# Reshaping a nanobody surface for the immunity protein CdiI

The target is the ribonuclease toxin immunity protein CdiI from Roseateles chitosanitabidus, shown here as a sequence that may be one domain of it. Immunity proteins of this kind protect bacteria from the toxins used in contact-dependent growth inhibition. The binder is a nanobody, a single antibody domain that reaches its target mainly through three loops, CDR1, CDR2 and CDR3.

Target: MQIFPNVDSRVDEDWIVKEFFNYISEEDFVGCLSSIVNRDGCVLDEEYCLFPDLSPDGDFVGVKVGTFGNERIYSEAEFLVFLRAACGRYSEKHPEATVVISGLLSSMPWDASPGGLRSSCEF

Starting nanobody: QVQLQESGGGLVQPGGSLTLSCAASGYEDKPLLMGWFRQAPGKENEGVAAIVTTKNVATYADSVKGRFTISRDNAKDTVYLRMNSLKPEDTAIYYCASLAKGEDSRFYKIYWGQGTQVTVSS

Residue numbers simply count along each chain as shown; they do not follow an antibody numbering scheme.

How far can the results be trusted? Structures and outcomes alike are computed: they express predicted interface quality, and no experiment stands behind them.

How does the starting design sit? It covers a mostly helical surface of the target. From CDR1, binder L32 packs against target S34 and L104, while binder L33 reaches target V100, G103 and L104. From CDR2, A50 meets target V99, V52 lies against target G103 and S107, K55 hydrogen-bonds to the backbone of target S107, and T59 does the same at target V99. From CDR3, L99 touches target V30 and L104, K101 forms a salt bridge with target D40, Y108 packs near target S34, S35 and N38 with a hydrogen bond to N38, and I110 rests on target V30. In the framework, F37 packs on target V100 and G47 pairs backbone to backbone with target E96, but E44 sits near that same E96 with a like charge.

Each mutant below is compared with the template, meaning the best design so far.

## 1. L33Y and V52T

What happens when the mutant carries L33Y in CDR1 and V52T in CDR2?

Prediction: a large loss, so the template stays as it is. In the template, L33 packs on target V100, G103 and L104, and V52 on target G103 and S107. The mutant has no placement reliable enough to show what Y33 or T52 does instead. Perhaps the larger, more polar tyrosine suits L33's greasy setting poorly, but the two mutations cannot be separated.

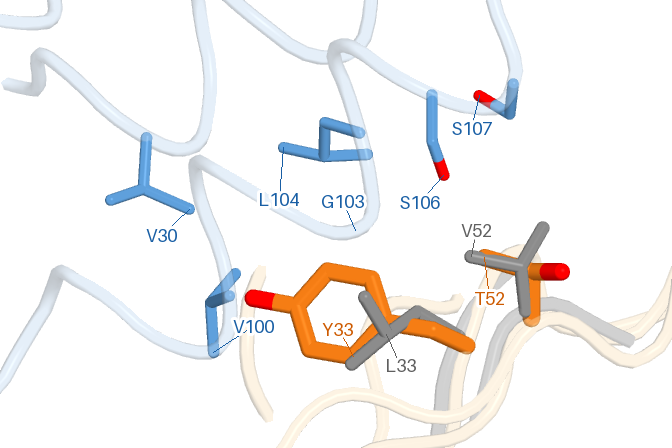
Binder mutations L33Y and V52T laid onto the earlier design's pose, with old side chains gray, new ones orange and target residues blue, including V100, G103, L104 and S107. Throughout, dashed lines are the polar contacts of just the one model drawn; the text follows the consensus of the predictions, so the two can differ.

## 2. V52S and T59H

Both mutations here are in CDR2: V52S and T59H. How does the mutant compare?

Prediction: it is predicted to bind much worse, and neither mutation is kept. V52 gives the template a nonpolar contact with target G103 and S107; T59 hydrogen-bonds to the backbone of target V99 and packs on target S102. No trustworthy pose remains for S52 or H59. Histidine is bulkier than threonine and may fit less easily, though the serine could be equally to blame.

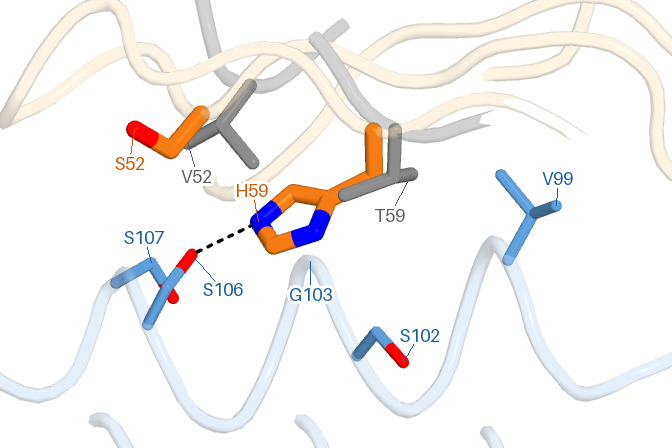
Binder mutations T59H and V52S near target V99, S102, G103, S106 and S107.

## 3. L32K and V52A

What if CDR1 takes L32K while CDR2 takes V52A?

Prediction: the modelled interface deteriorates sharply, and the template is unchanged. L32 had packed on target S34 and L104, and V52 on target G103 and S107. With the pair in place, the model no longer settles on a dependable arrangement. A likely strain is the lysine, which puts a charge where an oily side chain met target L104, but the pairing leaves the share of each mutation open.

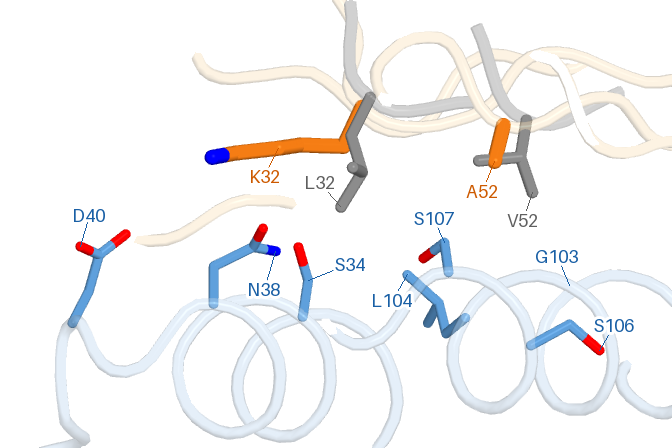
Binder mutations L32K and V52A, with target residues including S34, D40, G103, L104 and S107.

## 4. L99I and F107D

Two CDR3 positions change together, L99I and F107D. What is the effect?

Prediction: a clear gain, and both mutations enter the template. The contacts do not explain it. I99 still packs on target V30 but gives up L99's contact with target L104. F107 only grazed target S35, and D107 has no lasting contact with the target at all. One can infer that little was lost at 107; which mutation brings the gain is unknown.

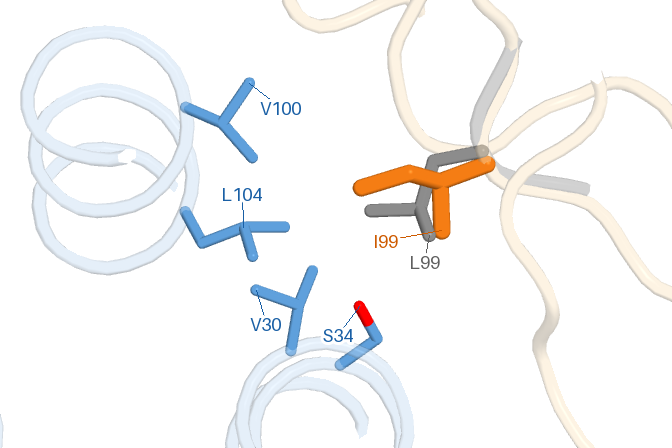
Binder mutation L99I near target V30, S34, V100 and L104.

## 5. K55N

A single CDR2 mutation, K55N, exchanges a long charged side chain for a short polar one. Does it matter?

Prediction: the predicted effect is positive, and N55 joins the template. In the template of this round, K55 packs on target S107; N55 makes only light contact with target S106 and S107. Elsewhere, binder E44 is no longer close to the like-charged target E96. That easing of repulsion may contribute, but the local contacts alone do not account for the improvement.

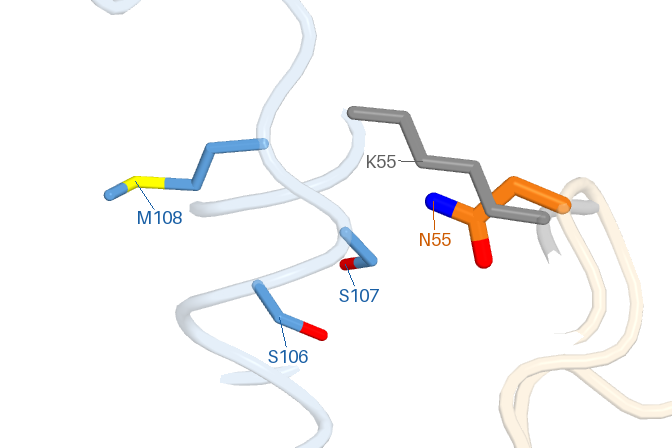
Binder mutation K55N near target S106, S107 and M108.

## 6. L32Y and V52S

How does the template respond to L32Y in CDR1 together with V52S in CDR2?

Prediction: a loss, so L32 and V52 remain. This is instructive, because Y32 makes more contacts than L32 did: it packs on target V37, N38, L104 and S107 and hydrogen-bonds to S107, both backbone and side chain. Binder Y108 also gains packing on target N38. Against that, S52 keeps target S107 but not G103, I99 lets go of target V30, and E44 is again near target E96. Those costs may outweigh the new contacts; a longer contact list is not by itself a better interface.

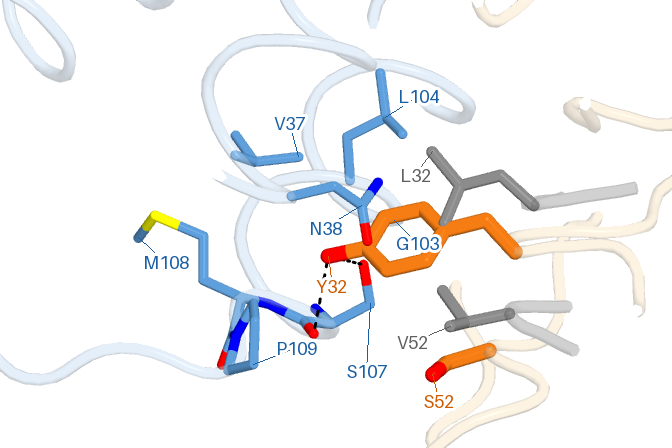
Binder mutations L32Y and V52S, with target residues including V37, N38, G103, L104 and S107.

## 7. K101N

What does K101N do, alone in CDR3?

Prediction: the mutant is predicted to bind worse, and K101 stays. K101 forms a salt bridge with target D40, whereas N101 has no stable contact with the target. The natural inference is charge: asparagine is neutral and cannot replace lysine's attraction to an aspartate.

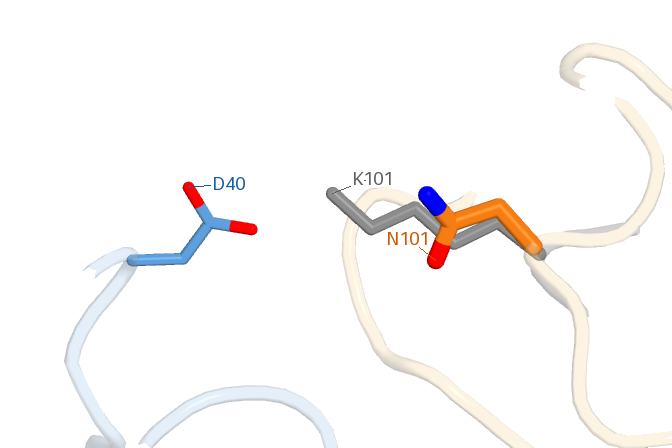
Binder mutation K101N near target D40.

## 8. L32S

CDR1 is changed at one position only, L32S. What follows?

Prediction: the modelled interface deteriorates, and the template keeps L32. Leucine packs on target S34 and L104; serine merely brushes target S34, N38 and L104. Binder A50 picks up packing on target V99, evidently without making up the difference. Serine is smaller and more polar, so it probably fills this partly greasy spot less well.

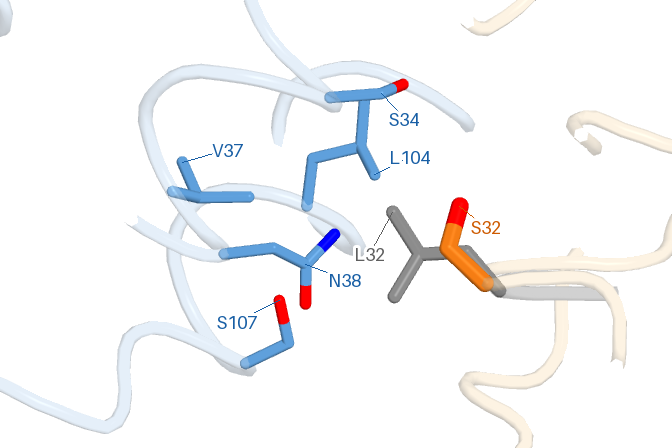
Binder mutation L32S near target S34, V37, N38, L104 and S107.

## 9. L33G and N55D

Now L33G in CDR1 is combined with N55D in CDR2. How does the mutant fare?

Prediction: a severe predicted loss; neither mutation is adopted. L33 had packed on target V100, G103 and L104, and N55 had lightly touched target S106 and S107. The mutant's placement is too uncertain to read new contacts from. Glycine has no side chain with which to replace leucine's packing, a plausible cause, although N55D is not ruled out.

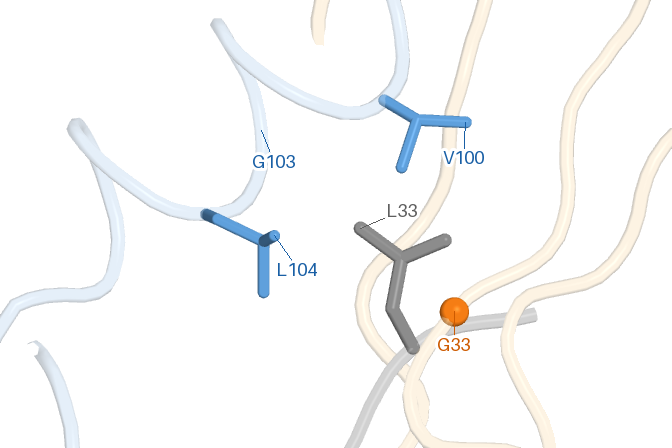
Binder mutation L33G near target V100, G103 and L104.

## 10. A50F and K101R

What is the result of A50F in CDR2 plus K101R in CDR3?

Prediction: negative, with the template left alone. F50 packs on target V99 and V100, where A50 only skimmed V99, and R101 preserves the salt bridge with target D40. Around them, binder V52 trades target G103 for S106, and I99 trades target V30 for V100. Phenylalanine's bulk may be what shifts these neighbors, but the mutations were made together.

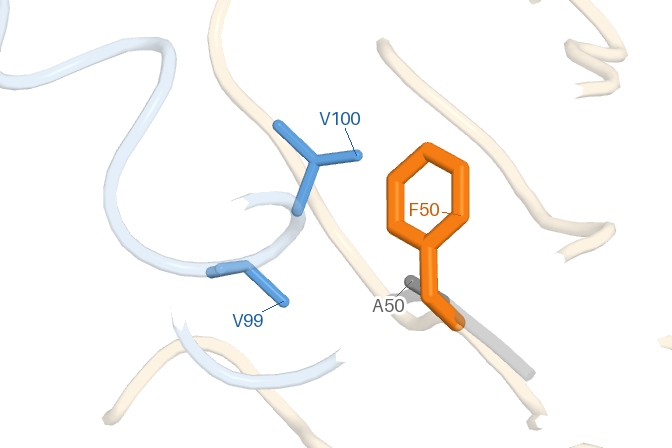
Binder mutation A50F near target V99 and V100.

## 11. L33I

Leucine and isoleucine are equally greasy and equal in atom count. Does L33I in CDR1 make a difference?

Prediction: yes, a loss, and L33 remains. Isoleucine still packs on target G103 and L104 but no longer on V100. Since polarity is unchanged, the differently branched shape is the likely reason.

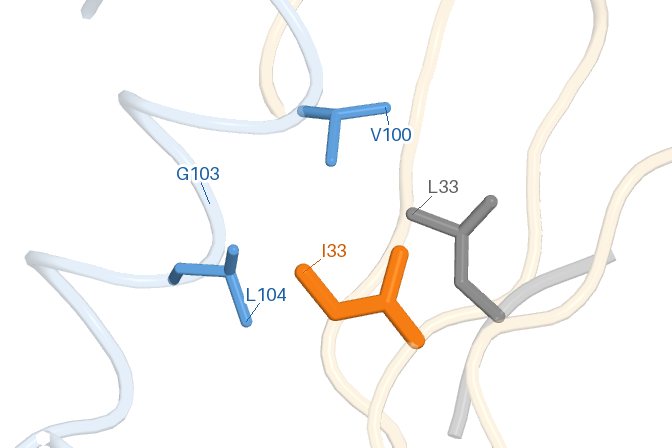
Binder mutation L33I near target V100, G103 and L104.

## 12. V52A and V57N

Two CDR2 valines change at once, V52A and V57N. What happens?

Prediction: the modelled interface improves, and both mutations are carried forward. A52 packs on target S107 but not G103. N57 hydrogen-bonds to the backbone of target S106, which V57 hardly reached, and binder T54 gains a hydrogen bond to the backbone of target S107. I99 loses its packing on target V30. The new polar contacts probably help, since asparagine can hydrogen-bond where valine's side chain cannot; still, the gain belongs to the pair.

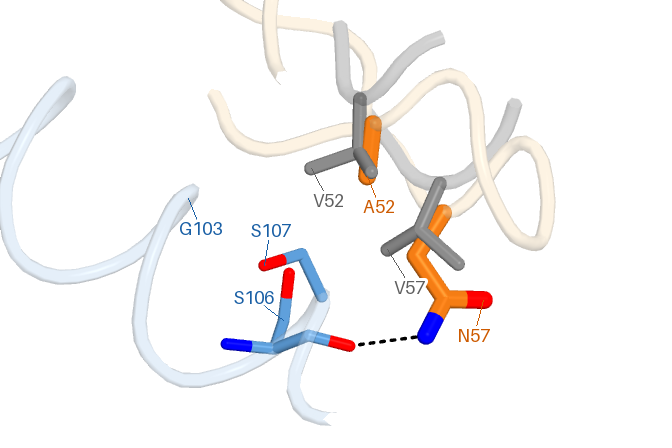
Binder mutations V52A and V57N near target G103, S106 and S107.

## 13. K30S and T54R

What do K30S in CDR1 and T54R in CDR2 add?

Prediction: essentially no change, so the template stands. Neither K30 nor S30 holds a steady contact with the target. R54 keeps T54's hydrogen bond to the backbone of target S107, adds one to the backbone of M108 and packs on target P109. The longer side chain reaches further, with no evident predicted benefit.

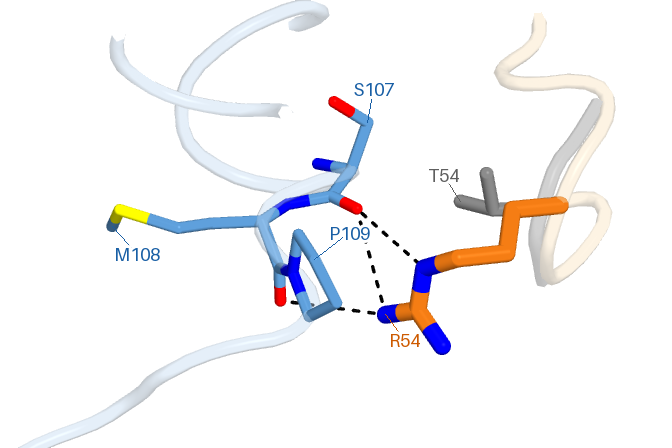
Binder mutation T54R near target S107, M108 and P109.

## 14. T54R

And T54R by itself?

Prediction: about level with the template, which keeps T54. R54 retains the hydrogen bond to the backbone of target S107 and packs on target P109. Perhaps this extra contact lies too far out to count for much.

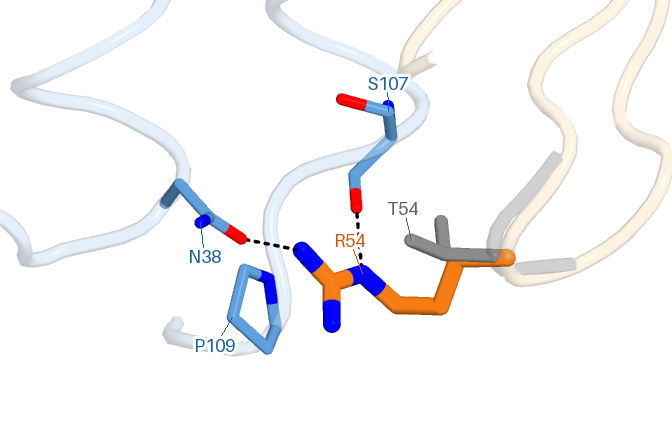
Binder mutation T54R near target N38, S107 and P109.

## 15. A58T and K101R

Does the template gain or lose from A58T in CDR2 with K101R in CDR3?

Prediction: neither, to any clear degree, and both mutations are left out. Position 58 has no steady target contact before or after. R101 maintains the salt bridge with target D40, as expected when one positive charge replaces another.

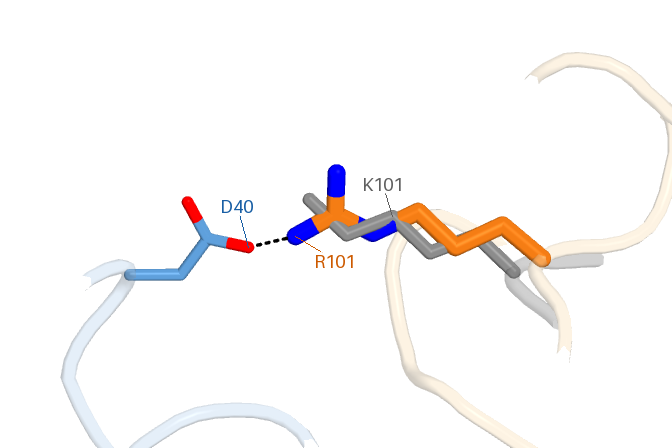
Binder mutation K101R near target D40.

## 16. T54R and A58T

What if T54R and A58T, both in CDR2, are combined?

Prediction: the outcome is a near tie, and the template is not replaced. R54 hydrogen-bonds to the backbone of target S107 and M108 and packs on target P109, while T58, like A58, finds no steady partner. The added reach again brings no clear predicted advantage.

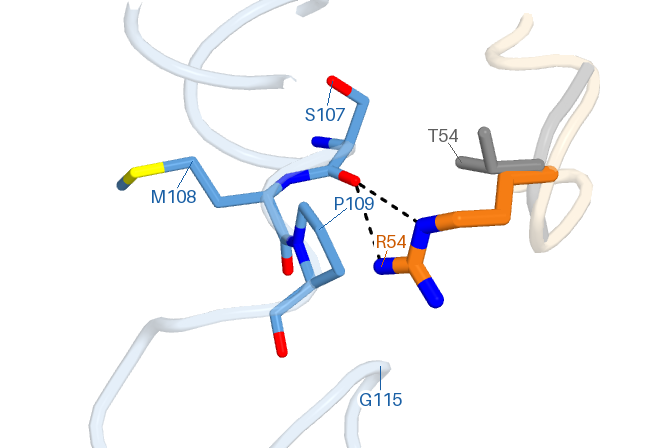
Binder mutation T54R, with target residues S107, M108, P109 and G115.

## The best design

Which design comes out on top? The template formed at mutant 12, which carries L99I, F107D, K55N, V52A and V57N. It is predicted to bind far better than the starting nanobody, with a confidently modelled interface.

Final nanobody: QVQLQESGGGLVQPGGSLTLSCAASGYEDKPLLMGWFRQAPGKENEGVAAIATTNNNATYADSVKGRFTISRDNAKDTVYLRMNSLKPEDTAIYYCASIAKGEDSRDYKIYWGQGTQVTVSS

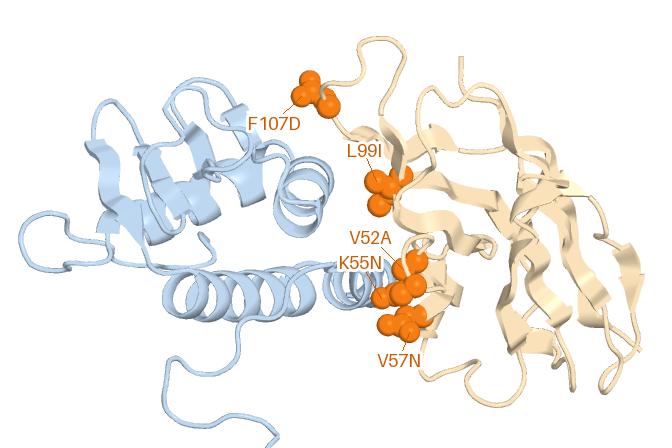
The whole final complex, with the target pale blue, the binder pale orange and the side chains that differ from the start shown as orange spheres.

## What does this target want from a binder?

The predictions favor a greasy CDR1 core. Leucine is the best choice tried at binder 32 and 33, facing target S34, V100, G103 and L104. Serine at 32 and isoleucine at 33 each lose on their own; lysine or tyrosine at 32, and tyrosine or glycine at 33, appear only in losing pairs.

At binder 101, a positive charge should face target D40. Asparagine loses alone, while arginine keeps the salt bridge and is about neutral beside A58T. That casts some suspicion on A50F for the loss of the other arginine pair, so bulk at 50 is best treated with caution.

Along target S106 and S107, small and polar CDR2 side chains do well. N55 is favored on its own, and in the final model N55 and N57 both hydrogen-bond to the backbone of S106. Alanine at 52 succeeds with V57N but fails with L32K, so its value depends on its company; serine and threonine there occur only in losing pairs. T59 is worth keeping, with its one replacement, histidine, tested only alongside V52S. Arginine at 54 adds contacts without clear benefit.

In CDR3, I99 and D107 are favored as a pair, for reasons the contacts do not reveal. Above all, the predictions advise against polar or charged replacements in the leucine core, against losing the charge facing D40, and against judging a mutation by its number of contacts.